Single and paired replacements in a nanobody against biotin carboxyl carrier protein

The target was the biotin carboxyl carrier protein of bacterial acetyl-CoA carboxylase: GHTVKSPMVGTFYRASNPGAKPFVEIGDTIKEGETICIVEAMKILNEIEADKSGTVTKILVDNGQAVEYGQPLYVIE

The starting binder was a nanobody (VHH): QVQLQESGGGLVQAGGSLRLSCAASGSLSSFPLVGWYRQAPGKQREFVAISNDEEAKYAGSVKGRFTISRDNAKNTVYLQMNSLEPEDTAVYYCNVISGRSFYWGQGTQVTVSA

In silico complex, binder last:
Amino acid sequence: GHTVKSPMVGTFYRASNPGAKPFVEIGDTIKEGETICIVEAMKILNEIEADKSGTVTKILVDNGQAVEYGQPLYVIE
Amino acid sequence: QVQLQESGGGLVQAGGSLRLSCAASGSLSSFPLVGWYRQAPGKQREFVAISNDEEAKYAGSVKGRFTISRDNAKNTVYLQMNSLEPEDTAVYYCNVISGRSFYWGQGTQVTVSA
């Protein structure tokens, strides 16, 4: 499957705020350009968009986990 | 919507300094985050520095040696690189980020000779 990778260093979050509904769950069908997570850096929340359409089959990082540039975040099929 | 062009790279002896510039074709003030990344031969692109208007964060390998800054009036991001080491040899890329908008430059080569 296709991996969606982080375009930046920061902290991975599945939702826009604590307690908010995650942008995506395993099994969701997503479209290219759709917001799928947040990567926070320097207190700025950056929306990460899917680079391809597909169905989310894996989430490779935990909420609150630090991520590096190019780190895989999701697998879509 | 914005194009980025890095300059200021070149060949420098170990211990030397370079200042990289990244000129933006549009308003840099629209981008809360600016950054520098680098890619050495045979390696993946890696984080170097990132900054908002108040503070900056650096990769451990460059902390204390490199300084990111920007001049919104000139639409330019800078990377001051001091005490360069051969391990700093890479193509350096600037980027700017606003929410969903991520823009990258074409890169400038920095080569540090022993």

The site comprised the target's loop at P7, M8 and V9, a second loop bearing M42, strand residues from I44 to E49, and Y69. The binder's CDR1 and CDR2 gathered around target M42 and I44, its framework met target V9 and Y69, and its CDR3 reached from target P7 and M8 to the acidic pair E47 and E49. Residues are numbered sequentially along each chain, not by an antibody scheme.

All structures and binding outcomes here were predicted by computation, and none was measured. Each design carried one or two replacements in the binder and was compared with the parent sequence, meaning the best design up to that point.

The first design, F102V in CDR3, was predicted to bind more weakly. F102 had rested on target P7, M8 and I48, whereas the valine design had no reliable bound structure. Valine may have been too short to fill this hydrophobic patch.

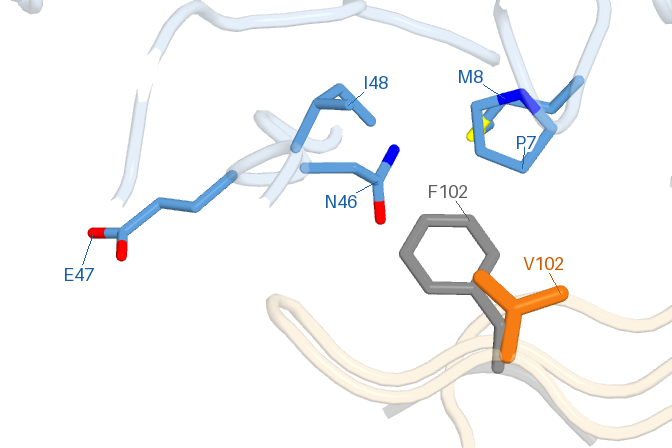
F102V near target P7, M8 and I48, with the old side chain in gray, the new one in orange and target residues in blue. These views use one predicted model apiece and draw its polar contacts as dashes; a bond that most other predictions lack is treated as absent in the text.

N52T in CDR2 with G99R in CDR3 was predicted to bind more tightly. G99 had only grazed the target, but R99 formed a salt bridge and a backbone-to-backbone hydrogen bond with target E47. T52 stayed against target M42, without the asparagine's hydrogen bond to its backbone. The new charge pairing was a plausible source of the gain, although the replacements were not separated. Both entered the parent sequence.

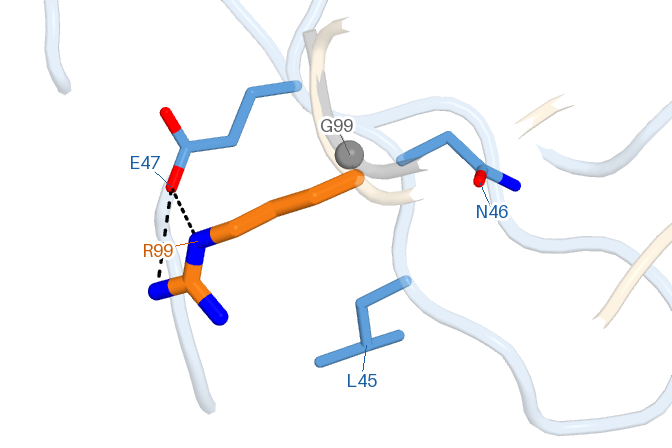
G99R beside target L45, N46 and E47.

R100K left predicted binding about the same. Lysine kept the salt bridges to target E47 and E49 but lost arginine's hydrogen bonds to target G33 and T35, suggesting that charge mattered more here than those bonds. The parent sequence retained R100.

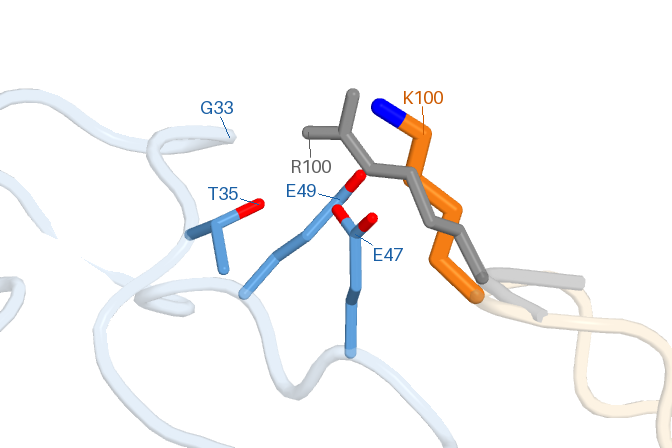
R100K with target G33, T35, E47 and E49.

Combining L33N in CDR1 with T52S gave a design predicted to bind far more weakly. L33 had lain against target I44 and T52 against target M42, and no dependable complex emerged after the change. Both replacements removed nonpolar surface, so either could have been responsible.

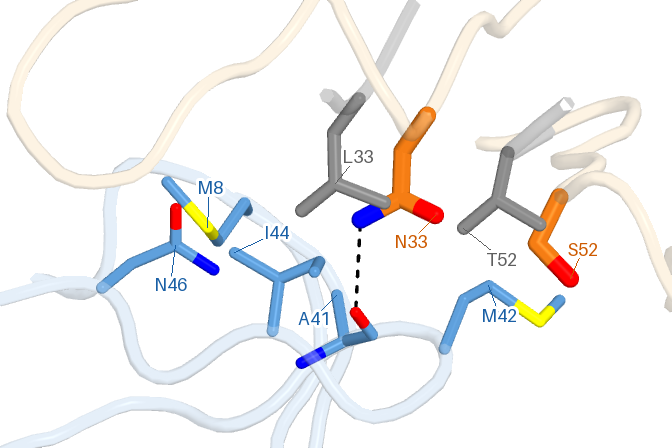
L33N and T52S near target A41, M42 and I44.

With I97D in CDR3, the binder was predicted to bind much more weakly. I97 had contacted target M8 and N46, and the aspartate design could not be placed with confidence. Burying a charge against methionine was probably costly.

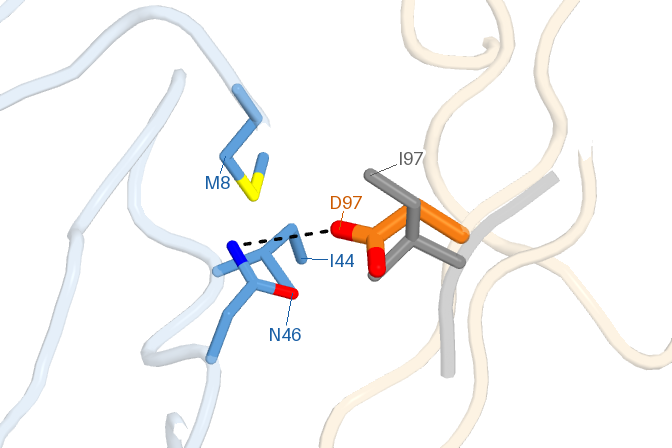
I97D near target M8, I44 and N46.

The F102L design was predicted to bind far more tightly. Leucine kept the contacts with target P7 and M8 and gave up target I48. Binder S98 and S101 gained backbone hydrogen bonds to target N46, while R100 lost some of its contacts. Leucine may have covered the patch better than valine while leaving the loop more room to settle than phenylalanine. It was carried into the parent sequence.

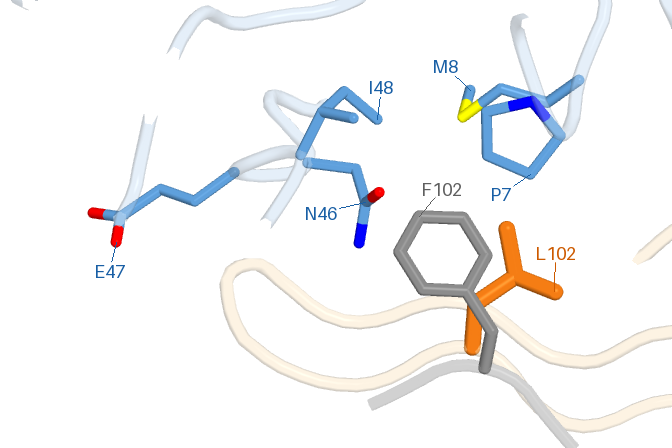
F102L with target P7, M8, N46 and I48.

P32T in CDR1 was predicted to bind much more weakly. Threonine touched target I44 as proline had, but binder S98 and S101 lost their hydrogen bonds to target N46. Proline's rigidity may have helped to position the neighboring CDR3.

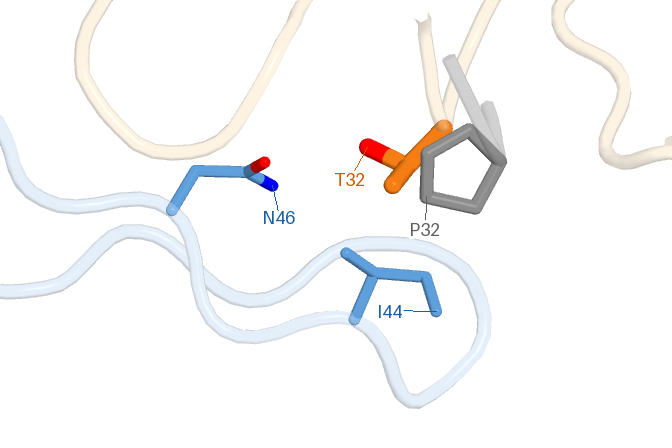
P32T beside target I44 and N46.

The CDR2 pair I50V and T52S was predicted to bind more weakly. V50 kept target M42 but no longer reached target V9, and S52 left target I44 and only brushed target M42. Each side chain lost a methyl group, and their separate effects were unresolved.

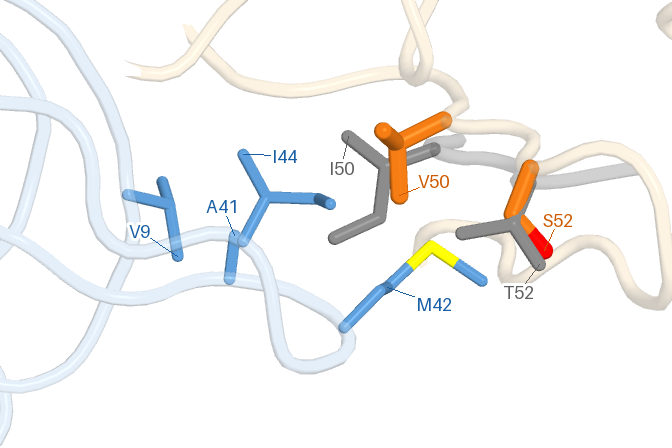
I50V and T52S with target V9, M42 and I44.

S98Q together with R99G produced a design expected to bind far more weakly. Neither new residue held a lasting contact, so the hydrogen bond from S98 to target N46 and all of R99's interactions with target E47 disappeared. Binder S101 also let go of target N46, consistent with a displaced CDR3.

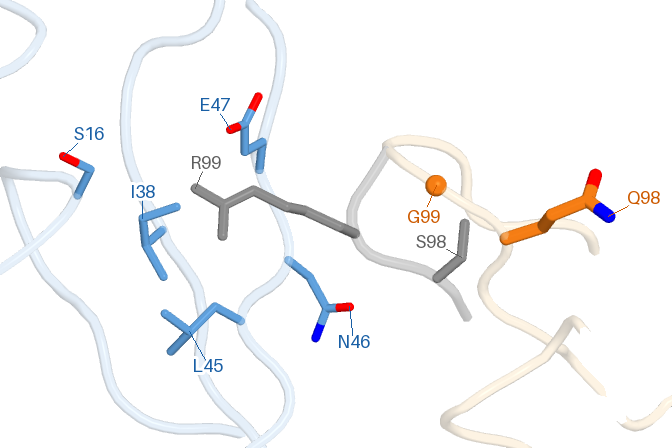
S98Q and R99G near target L45, N46 and E47.

The design carrying S98T alone was predicted to bind much more weakly. T98 scarcely met target N46, and the backbone hydrogen bonds from binder positions 98 and 101 were both lost. Threonine's branch probably disturbed a loop shape that the smaller serine allowed.

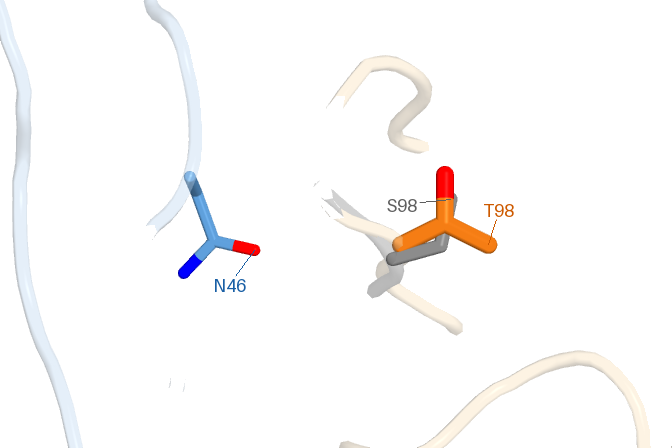
S98T beside target N46.

I50E was predicted to bind more tightly. Glutamate remained against target M42 and lost isoleucine's contact with target V9, while binder Y37 gained packing against target V9 and L33 against target A41. E50 formed no salt bridge with the target, so the contacts did not clearly explain the gain. The replacement joined the parent sequence.

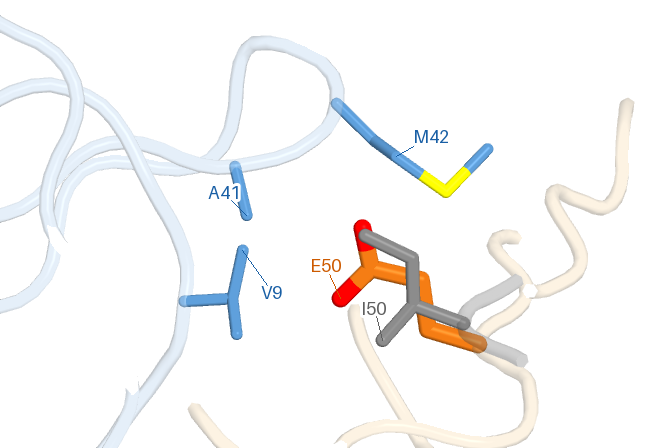
I50E with target V9, A41 and M42.

The reversion L102F was predicted to bind far more weakly. The ring regained target I48, and binder R100 recovered its salt bridge to target E49, but L33 came away from target A41, M42 and I44. The bulkier residue appeared to shift the binder at the expense of CDR1.

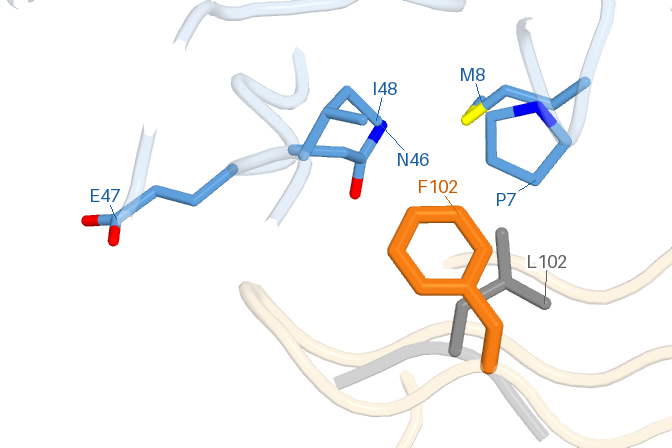
L102F with target P7, M8 and I48.

On its own, L33N was predicted to bind much more weakly. Leucine had nestled against target A41, M42 and I44. Asparagine still touched target I44 and hydrogen-bonded to the backbone of target A41, but that bond apparently did not make up for the lost hydrophobic packing.

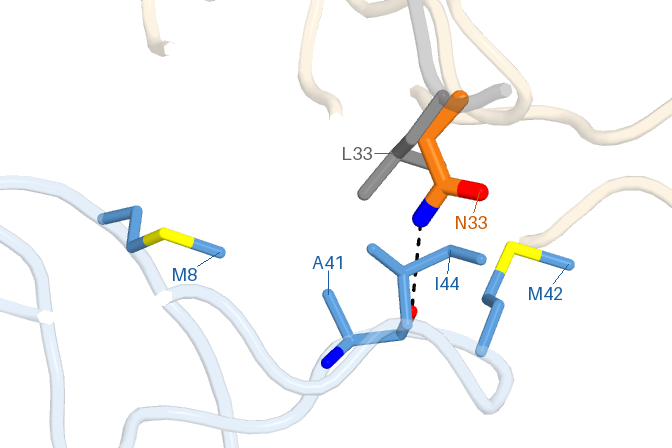
L33N with target A41, M42 and I44.

R99S yielded a design predicted to bind more weakly. Serine preserved the backbone hydrogen bond with target E47 but lost the salt bridge and packing there. This indicated that the arginine side chain made a contribution of its own.

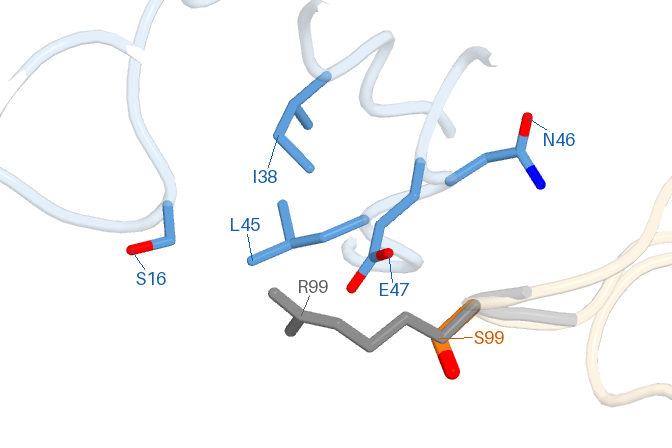
R99S near target L45, N46 and E47.

For L33D, the prediction was much weaker binding. No credible bound arrangement was found to succeed leucine's packing on target A41, M42 and I44. A carboxylate was probably a poor match for these nonpolar side chains.

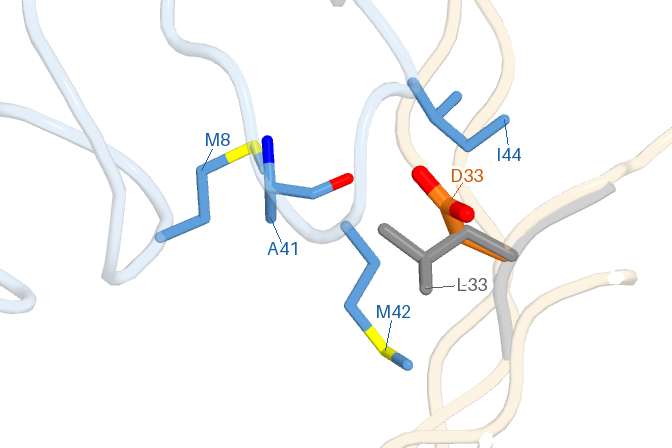
L33D near target A41, M42 and I44, with the variant laid onto the parent's pose.

The P32I design was predicted to bind far more weakly. Isoleucine maintained the contact with target I44, yet binder S98 and R99 lost their backbone hydrogen bonds to target N46 and E47. As with threonine, the disruption appeared in CDR3, supporting a structural role for proline.

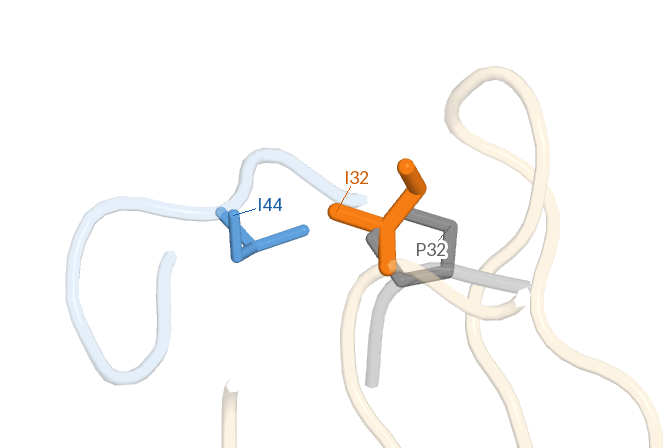
P32I beside target I44.

L33F was expected to bind much more weakly. The model gave no trustworthy placement once phenylalanine replaced the leucine lying on target A41, M42 and I44. Given the asparagine and aspartate results, the position seemed to require leucine's size and shape as well as its hydrophobicity.

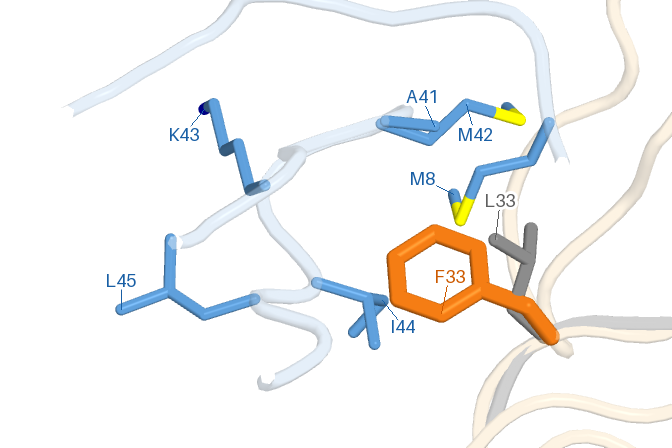
L33F near target A41, M42 and I44, with the variant superimposed on the parent's pose.

With I97F, the design was predicted to bind far more weakly. Phenylalanine met target M8 and N46 as isoleucine had, but binder L33 lost target A41 and I44, and Y37 lost its packing on target V9. The ring may have propped the surfaces apart.

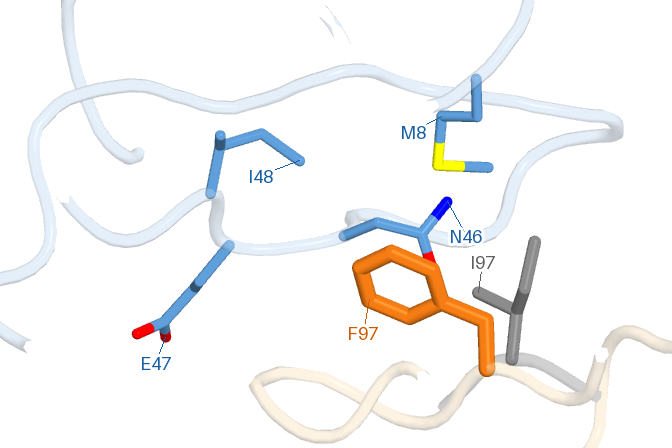
I97F with target M8 and N46.

R99N paired with L102I was predicted to bind much more weakly. N99 kept only the backbone hydrogen bond to target E47, and I102 held target P7 but not M8. Binder L33 and S98 also lost contacts. The missing charge and the altered branching could both have contributed.

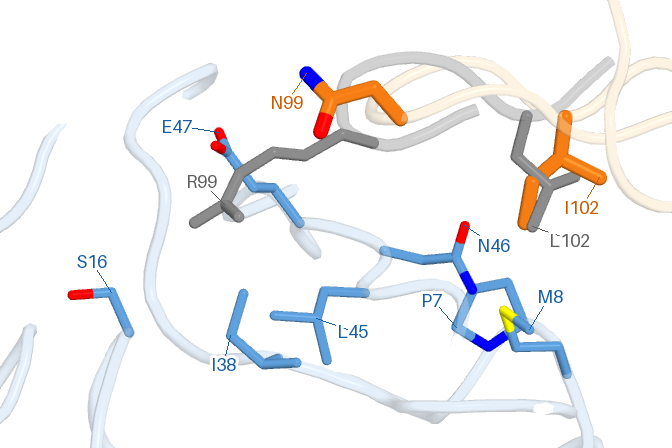
R99N and L102I with target P7, M8, N46 and E47.

The best design overall carried I50E, N52T, G99R and F102L. It was predicted to bind far more tightly than the starting nanobody, with a confidently modelled interface.

Its sequence was: QVQLQESGGGLVQAGGSLRLSCAASGSLSSFPLVGWYRQAPGKQREFVAESTDEEAKYAGSVKGRFTISRDNAKNTVYLQMNSLEPEDTAVYYCNVISRRSLYWGQGTQVTVSA

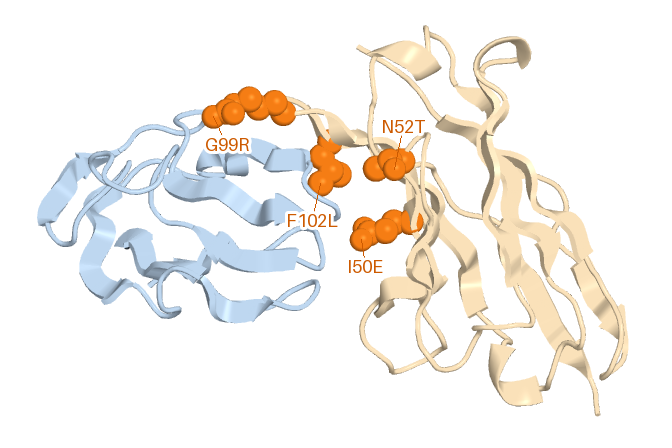
The final complex, with the target in pale blue, the binder in pale orange and side chains differing from the start as orange spheres.

The predictions favored closely fitted aliphatic side chains on the target's nonpolar surface: binder L33 on target A41, M42 and I44, I97 on target M8, and L102 on target P7 and M8. They also favored a CDR3 backbone hydrogen-bonded to target N46 and E47, apparently supported by proline at binder position 32 and a small serine at 98. The acidic part of the target suited arginine at binder position 99 and either arginine or lysine at 100. Beside target M42, glutamate was preferred to isoleucine at binder position 50, and threonine at 52 was retained but never tested alone. Framework residues Y37, R45, F47 and W104 covered target V9 and Y69 and were not varied.

The changes to avoid, according to the predictions, were aromatic rings at binder positions 33, 97 and 102, polar or acidic residues at 33, aspartate at 97, valine at 102, loss of the charge at 99, and replacement of P32 or enlargement of S98. Keeping or adding a local contact was not enough when the hydrophobic packing or backbone hydrogen bonds elsewhere gave way.